Interviewer: What surface of the target does this binder cover?

Designer: The target is a pyridoxamine 5'-phosphate oxidase family protein from Bacteroidota, possibly just one domain of it. The binder, a 73-residue minibinder, lies across the edge of a sheet and the helices beside it, a surface mixing polar, charged and aromatic groups. Every structure and every gain or loss in binding here is computed, with no measurement to confirm it.

Interviewer: The target sequence is: MTDTCWEDIAADMLAGTENITLASLDEGGFPRPVPMNRLSHQGLRTVWMTTVYGGEKARHFLRDPRAGLCFYTERGSVSLTGEVEVLREPSLLESFWQEGFRRYFPQGASDPQYCLLRFTALQGKGWIDGSFHAFRWER

The starting binder, our first template, is: MSEEEDKRLERQARRQVVILKKLLEAYGLDLGKKKDVEKFREILVKKMGYSEKEADKSIEVLKERLAYEKAKQ

The two are predicted to dock like this:
Amino acid sequence: MTDTCWEDIAADMLAGTENITLASLDEGGFPRPVPMNRLSHQGLRTVWMTTVYGGEKARHFLRDPRAGLCFYTERGSVSLTGEVEVLREPSLLESFWQEGFRRYFPQGASDPQYCLLRFTALQGKGWIDGSFHAFRWER
Amino acid sequence: MSEEEDKRLERQARRQVVILKKLLEAYGLDLGKKKDVEKFREILVKKMGYSEKEADKSIEVLKERLAYEKAKQ
């Protein structure tokens, strides 16, 4: 009998890696994958990152929210497709603020260039411990 | 689980508690009030991407952490 939840296992893999790759769509419609540092996540479905509001990633997602996100550990890899929302709500910005961010955002949590990216997964695929797993979430 | 992985998971857990405490403060909510607990739960699910189970567990942990910090003062 198994109650193994591969979604939970994949989320634990995500917790164990500091770096992920996030893909946006550029102005020509090409995917642009970029290494990103994960701030936080909730399960496998929600991944939080920060970026510069005037930067390329924010520009891409403000035009087209479609995104890819992948990560890997020694147990395998997980590839997610979903959407990214660019967020500048003060309560959220304050909650994620770390003083180490001041090097990039000199005005603190109110810096006009400080914003969050919230990735929400819709589908995923993983090769974990030698087997294939698929994930799907409702919008 | 390696010692390095345990330390990373502990740092992540501590960071998450800090995020939640700041979110609570930013919304002006008091977990000692039932209405505020319900509102915070809704924020976690609808804004932060928590499942209902994760939100309930996280609120329990946060209440315990706040009680511990108050007792140490």
């Amino acid at each position: 009998m198994t109650d193994t939840c591969w979604e939970d296992i994949a989320a634990d893999m995500l917790a164990g890696t500091e770096n992920i790759t996030l893909a946006s769509l550029d102005e020509g419609g090409f995917p642009r994958p970029v290494p990103m540092n994960r701030l936080s996540h909730q399960g496998l479905r929600t991944v939080w990152m920060t970026t510069v509001y005037g930067g390329e990633k924010a520009r891409h997602f403000l035009r087209d929210p479609r995104a890819g996100l992948c990560f890997y550990t020694e147990r395998g890899s997980v590839s997610l497709t979903g959407e990214v929302e660019v967020l500048r709500e003060p309560s959220l910005l304050e909650s994620f603020w770390q003083e180490g961010f001041r090097r990039y955002f000199p005005q603190g949590a109110s810096d006009p260039q400080y914003c969050l990216l919230r990735f929400t997964a819709l589908q995923g695929k993983g090769w974990i411990d030698g087997s294939f797993h698929a994930f799907r979430w409702e919008r | 689980m390696s010692e390095e992985e345990d330390k990373r998971l502990e740092r992540q857990a501590r960071r998450q508690v800090v995020i939640l405490k700041k979110l609570l403060e930013a919304y002006g909510l008091d977990l000692g009030k039932k209405k505020d607990v319900e509102k915070f739960r809704e924020i976690l699910v609808k804004k932060m991407g928590y499942s209902e189970k994760e939100a309930d567990k996280s609120i329990e942990v946060l209440k315990e952490r706040l009680a511990y910090e108050k007792a140490k003062q």

Each mutation is made in the binder and judged against the template, the best design so far. What does p.Gln16Asn do?

Designer: Gln16, in the binder's first helix, hydrogen-bonds to target Ser40. The mutant is a better predicted binder and becomes the template. Asn16 bonds to the backbone of target His41 instead. Binder Arg8 and Arg11 gain salt bridges to target Asp8 and Asp12, while earlier contacts with target Ala15, Gly16 and Arg38 go. The shorter amide probably lets the helix settle differently.

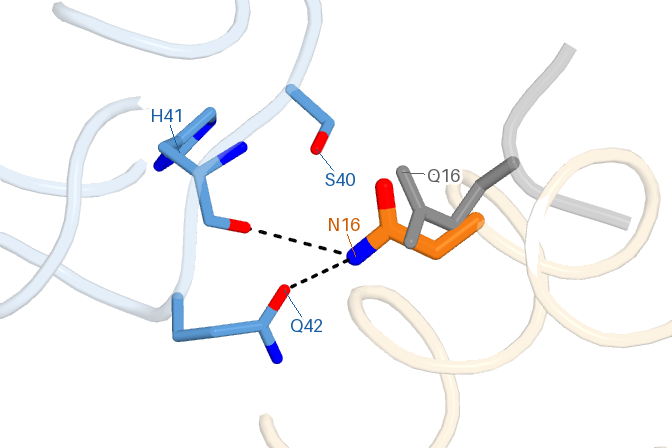
The p.Gln16Asn site by target Ser40, His41 and Gln42, with the old side chain gray, the new one orange and target residues blue. Only one of the repeated predictions is pictured each time, with dashes for its possible hydrogen bonds; some don't hold up in repeat predictions, and the text doesn't count them.

Interviewer: What about p.Lys22Arg, further along that helix?

Designer: Lys22 rests against target Ser95 and hydrogen-bonds to the backbone of Trp97. Predicted binding is essentially unchanged, so the template stays. Arg22 still lies against Ser95 and bonds to the backbone of target Glu94 and Ser95. Either long, positive side chain seems able to serve the carbonyls near this helix end.

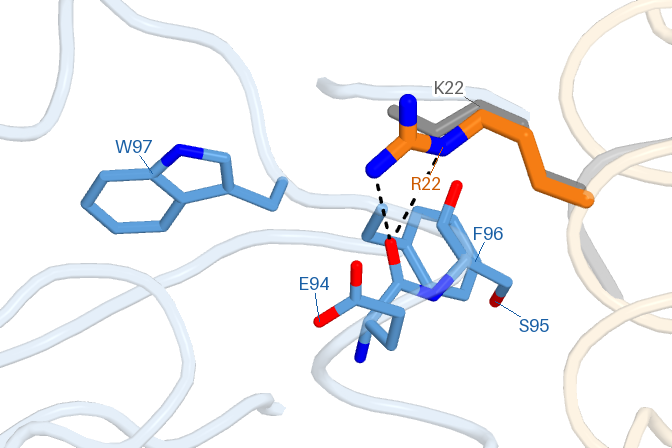
The p.Lys22Arg site with target Glu94, Ser95, Phe96 and Trp97.

Interviewer: And an aromatic ring there, p.Lys22Tyr?

Designer: It replaces the same lysine that spans target Ser95 and Trp97, and it is predicted to impair binding severely. Tyr22 keeps the Ser95 contact but makes no backbone hydrogen bond. A rigid, neutral ring is probably a poor substitute for a flexible, charged donor.

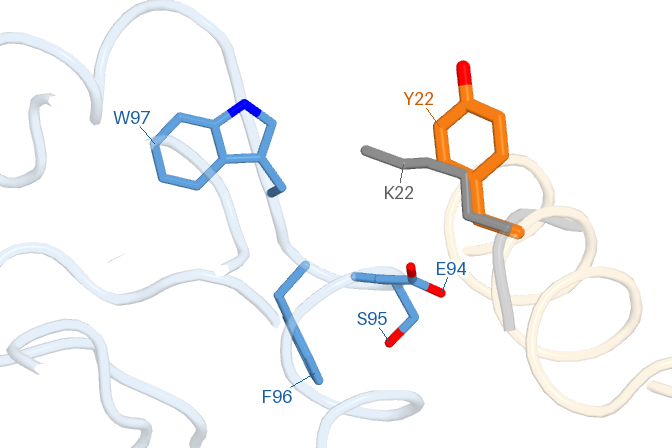
The p.Lys22Tyr site with target Glu94, Ser95, Phe96 and Trp97.

Interviewer: How does p.Met48Ile fare in the second helix?

Designer: In the template, Met48 nestles against target Trp48, Leu92 and Phe96. The mutant is a poorer predicted binder. Ile48 touches target Gln42 and Trp48, with a backbone bond to the latter, but misses Leu92 and Phe96. Binder Leu23 also loses target Leu92. The shorter, branched side chain apparently cannot reach as far into this hydrophobic patch.

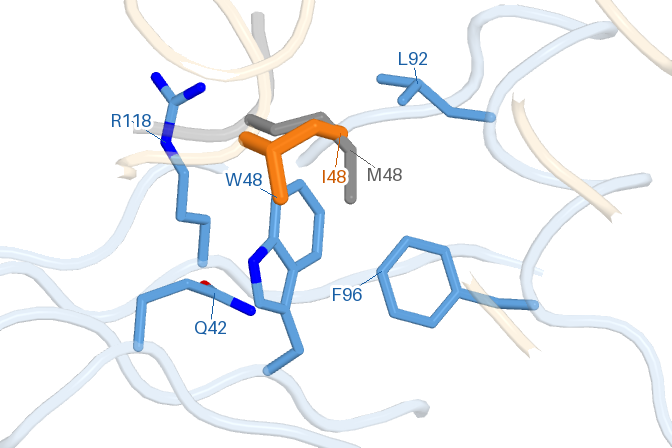
The p.Met48Ile site with target Gln42, Trp48, Leu92, Phe96 and Arg118.

Interviewer: What happens with p.Tyr50His, in the loop after that helix?

Designer: Tyr50 leans on target Gln42 and hydrogen-bonds to it. The mutation is predicted to improve binding, and His50 joins Asn16 in the template. Histidine keeps both interactions, while binder Met48 loses touch with target Leu92. The smaller ring may fit more comfortably, but the contacts don't explain the gain.

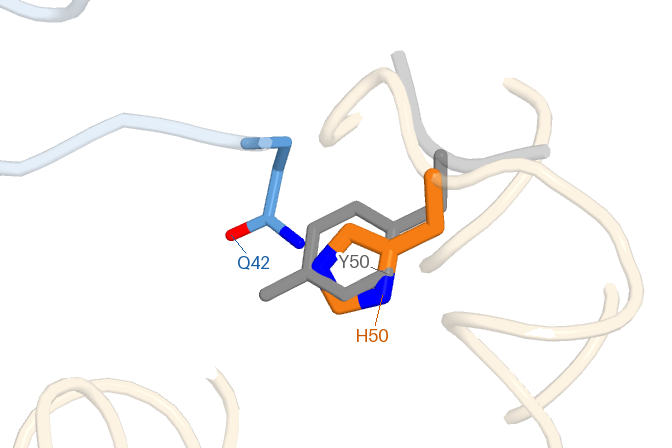
The p.Tyr50His site with target Gln42.

Interviewer: What does adding a charge with p.Gln12Glu do?

Designer: Gln12, in the first helix, now sits against target Gln42 and bonds to the backbone of Gly43. Predicted binding holds about level, and the template keeps glutamine. Glu12 makes the same contacts, presumably because its shape is so similar. Binder Asn16 and His50 lose their hydrogen bonds to Gln42, and binder Arg15 leaves target Ala15, without evident net cost.

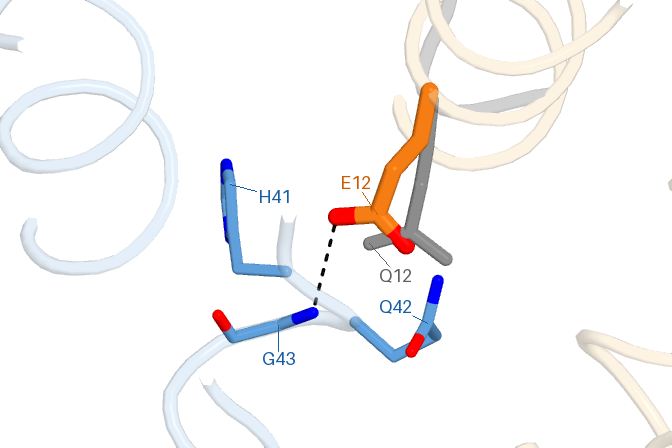
The p.Gln12Glu site with target His41, Gln42 and Gly43.

Interviewer: And its neighbour, with p.Arg11Lys?

Designer: Arg11 forms a salt bridge with target Asp12. The mutant is neither a better nor a poorer predicted binder, and arginine stays. Lys11 has no lasting contact with the target, which suggests that this bridge contributes little, as is common for exposed ion pairs.

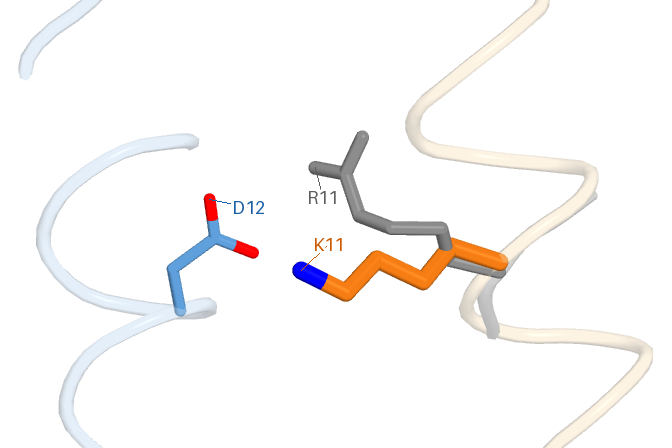
The p.Arg11Lys site with target Asp12.

Interviewer: Back in the loop, what comes of p.Gly49Phe?

Designer: Gly49 hydrogen-bonds through its backbone to target Thr46. This mutation is predicted to impair binding. Phe49 lies against target Arg118, but the Thr46 bond is gone. Binder Asn16 trades target Gln42 for Ser40, and the backbone of binder Met48 picks up Gln42. Glycine probably permits a close approach or a backbone turn that a bulky residue disturbs.

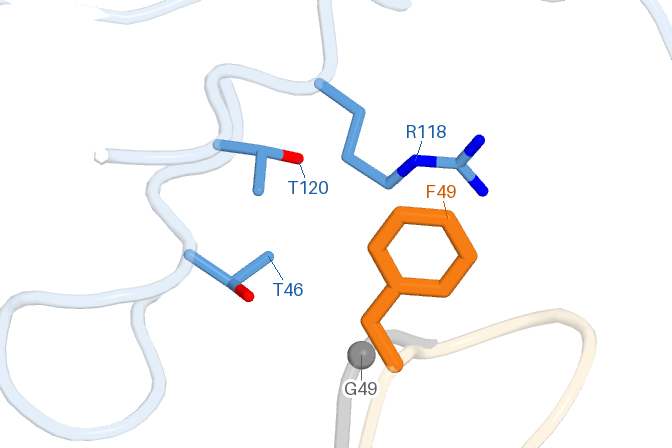
The p.Gly49Phe site with target Thr46, Arg118 and Thr120.

Interviewer: How about p.Tyr27Leu?

Designer: Tyr27, late in the first helix, hydrogen-bonds to target Glu89 and rests on Ser91. The prediction shows no real change in binding, so the template stands. Leu27 keeps only the Ser91 contact, and binder Leu23 now touches that serine too. The bond to Glu89 looks dispensable.

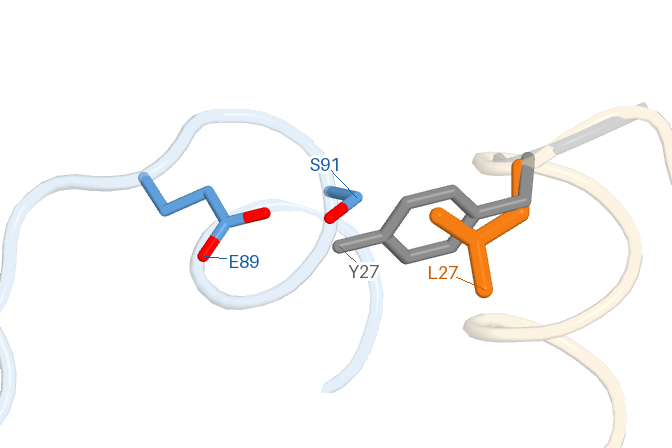
The p.Tyr27Leu site with target Glu89 and Ser91.

Interviewer: What does p.Asn16Thr give?

Designer: In the current template, Asn16 bonds to target Gln42 and the backbone of His41. The mutant is a much poorer predicted binder. Thr16 only grazes target Ser40. Binder Arg8 and Arg11 lose their salt bridges, Arg8 and Gln12 return to their starting partners, and binder Arg15 pairs with target Glu18. Threonine likely lacks the reach and geometry to bond with the strand as either amide does.

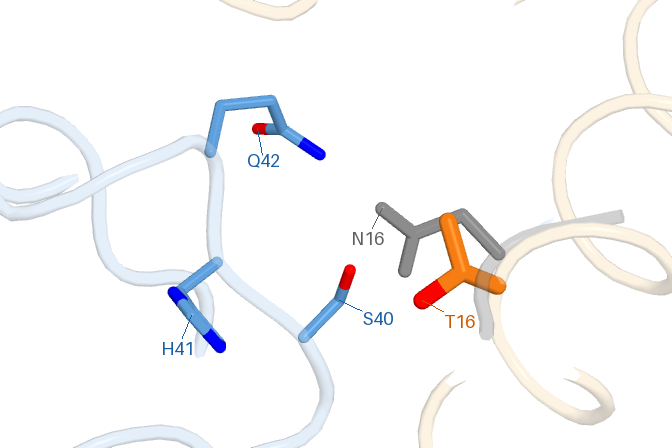
The p.Asn16Thr site with target Ser40, His41 and Gln42.

Interviewer: And a small polar residue at 27, p.Tyr27Asn?

Designer: That removes the tyrosine contacting target Glu89 and Ser91. Predicted binding stays much the same, and the template is kept. Asn27 hardly reaches Ser91, and binder Leu23 loses target Leu92. With both leucine and asparagine tolerated, this position seems to carry little of the interface.

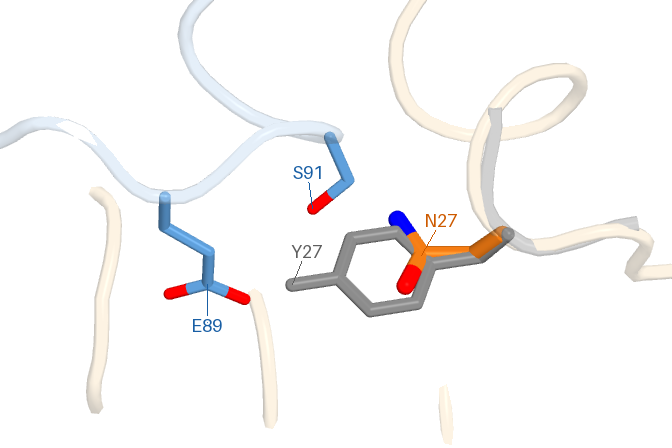
The p.Tyr27Asn site with target Glu89 and Ser91.

Interviewer: What is the effect of p.Arg15Tyr?

Designer: Arg15, in the first helix, lies against target Ala15. A poorer predicted binder results. Tyr15 just brushes that alanine, although binder Asn16 gains a bond to target Ser40. Arginine's flexibility, or its charge near an acidic target helix, may matter, but so small a contact change leaves the reason uncertain.

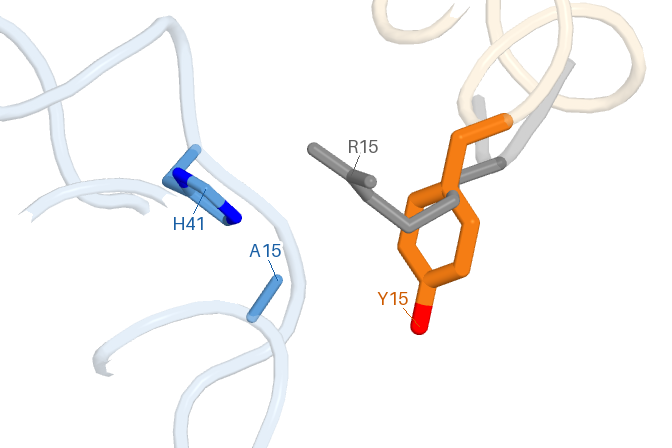
The p.Arg15Tyr site with target Ala15 and His41.

Interviewer: What about p.Ala26Val?

Designer: Ala26, also in the first helix, sits against target Ser91. Valine here is predicted to impair binding. It touches both Ser91 and target Glu94, while binder Leu23 parts from target Leu92. The extra bulk may nudge the two helices apart, and valine is also less suited to a helix than alanine.

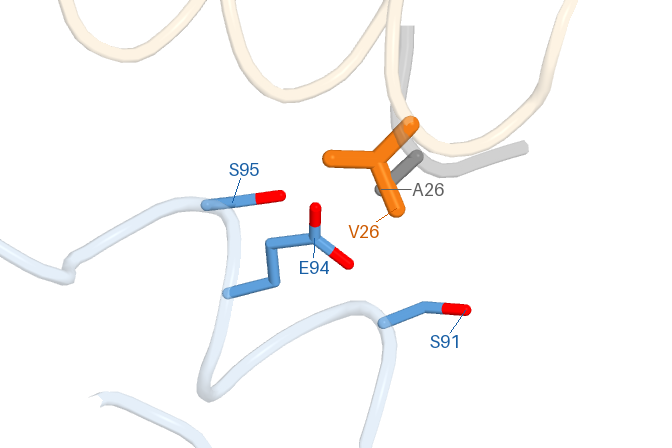
The p.Ala26Val site with target Ser91, Glu94 and Ser95.

Interviewer: And p.Ile19Pro?

Designer: Ile19, midway along the first helix, presses against target Ser95 and Phe96. The mutant comes out as a poorer predicted binder. Pro19 touches target Ser40 instead, and binder Leu23 loses target Leu92. New contacts, from binder Arg15 to target Asp12 and binder Ala26 to target Ser95, don't compensate. Proline gives up the hydrophobic contact and probably strains the helix, since it cannot donate a backbone hydrogen bond.

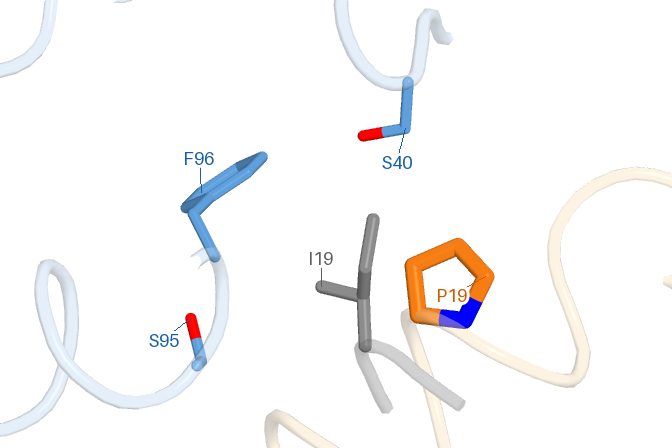
The p.Ile19Pro site with target Ser40, Ser95 and Phe96.

Interviewer: What if position 22 is trimmed with p.Lys22Ala?

Designer: That takes away the lysine touching target Ser95 and bonding to the Trp97 backbone. It is predicted to impair binding greatly. The model finds no reliable placement for the binder, so there are no new contacts to interpret. Alanine has neither reach nor a side-chain donor, which suggests the lysine acts as an anchor.

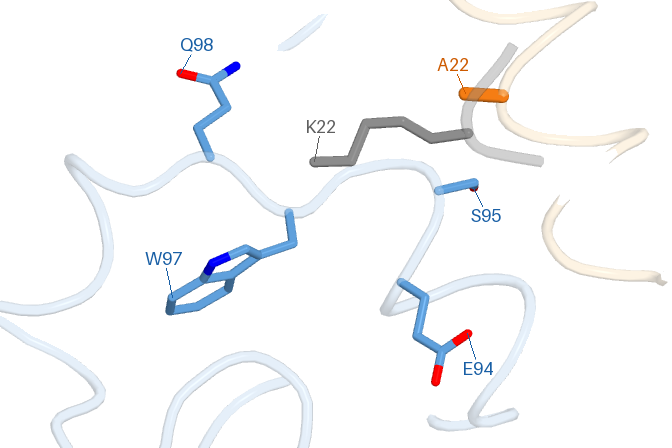
The p.Lys22Ala site with target Glu94, Ser95, Trp97 and Gln98.

Interviewer: And reversing the charge with p.Lys22Glu?

Designer: Again the template's lysine meets target Ser95 and Trp97. This mutant is a far poorer predicted binder, and its position on the target is also unresolved. A carboxylate cannot donate to backbone carbonyls and may be repelled by them. Of the residues compared here, only the positively charged ones preserve predicted binding.

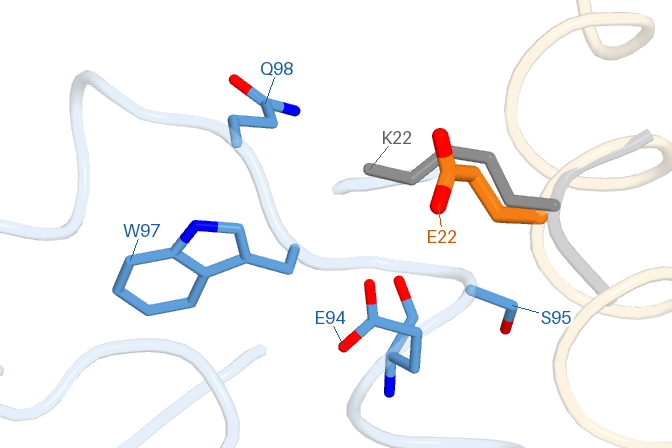
The p.Lys22Glu variant laid onto the template's pose, with target Glu94, Ser95, Trp97 and Gln98.

Interviewer: How does p.Gly49Trp behave?

Designer: It replaces the loop glycine whose backbone bonds to target Thr46, and is predicted to impair binding sharply. Trp49 lies on target Arg118 and Thr120, but the Thr46 bond disappears, as do the bonds from binder Asn16 and His50 to target Gln42. Binder Met48 and Glu54 gain contacts with target Leu92 and Gln42, respectively. As with phenylalanine, the ring probably displaces the loop.

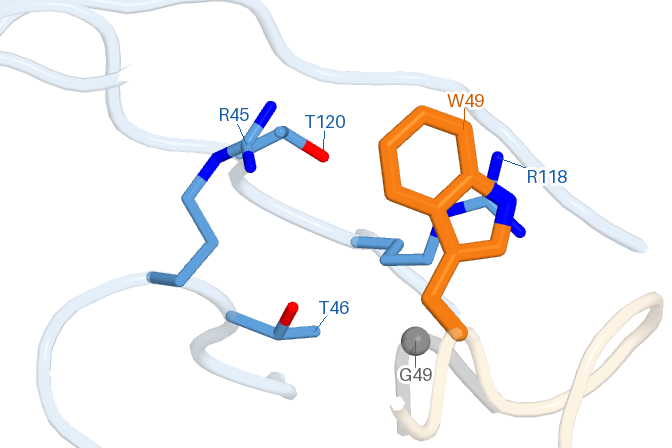
The p.Gly49Trp site with target Arg45, Thr46, Arg118 and Thr120.

Interviewer: What happens with p.Lys47Tyr?

Designer: Lys47, in the second helix, lies along target Glu89 and forms a salt bridge with it, while its backbone bonds to target Arg118. The mutant is a markedly poorer predicted binder. Tyr47 keeps the backbone bond and touches target Leu92, but abandons Glu89. Losing that charge pair is the likely cost, though the ring's bulk may contribute.

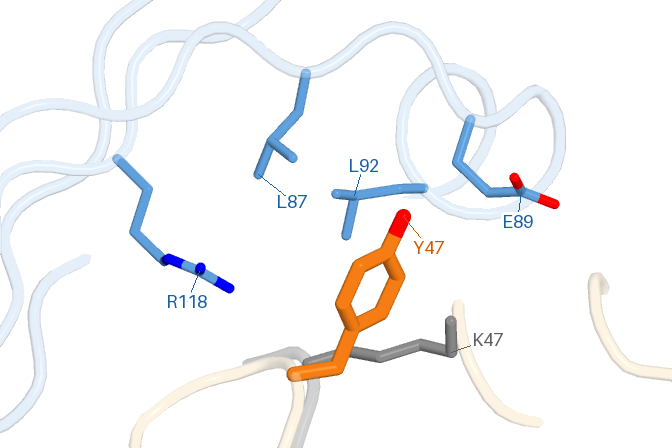
The p.Lys47Tyr site with target Leu87, Glu89, Leu92 and Arg118.

Interviewer: Which design comes out best overall?

Designer: The template carrying p.Gln16Asn and p.Tyr50His. It is a far better predicted binder than the starting design, and its interface is modelled with confidence. Its sequence is: MSEEEDKRLERQARRNVVILKKLLEAYGLDLGKKKDVEKFREILVKKMGHSEKEADKSIEVLKERLAYEKAKQ

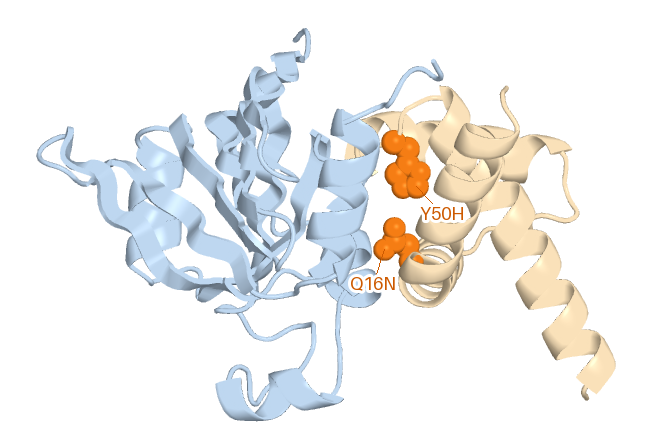
The whole final complex, with the target pale blue, the binder pale orange and the side chains that differ from the start as orange spheres.

Interviewer: So what does this target want from a binder?

Designer: The predictions favor a long, positive side chain at binder position 22, lysine or arginine, to meet the backbone around target Ser95, and lysine at 47 to pair with target Glu89. Along the sheet, they favor a short amide at 16 for target His41 and Gln42, histidine at 50 beside Gln42, and glycine at 49 against Thr46. Binder Ile19 and Met48 supply hydrophobic contact around target Phe96, while binder Ala26 and Arg15 fare better than their replacements. Positions 11, 12 and 27 tolerate the substitutions tried.

The predictions argue against neutral or acidic residues at 22, aromatic rings at 15, 47 and 49, proline at 19, and the beta-branched replacements at 16, 26 and 48. Extra bulk, even when it adds contacts, is not predicted to make up for a lost anchoring hydrogen bond or a disturbed fit.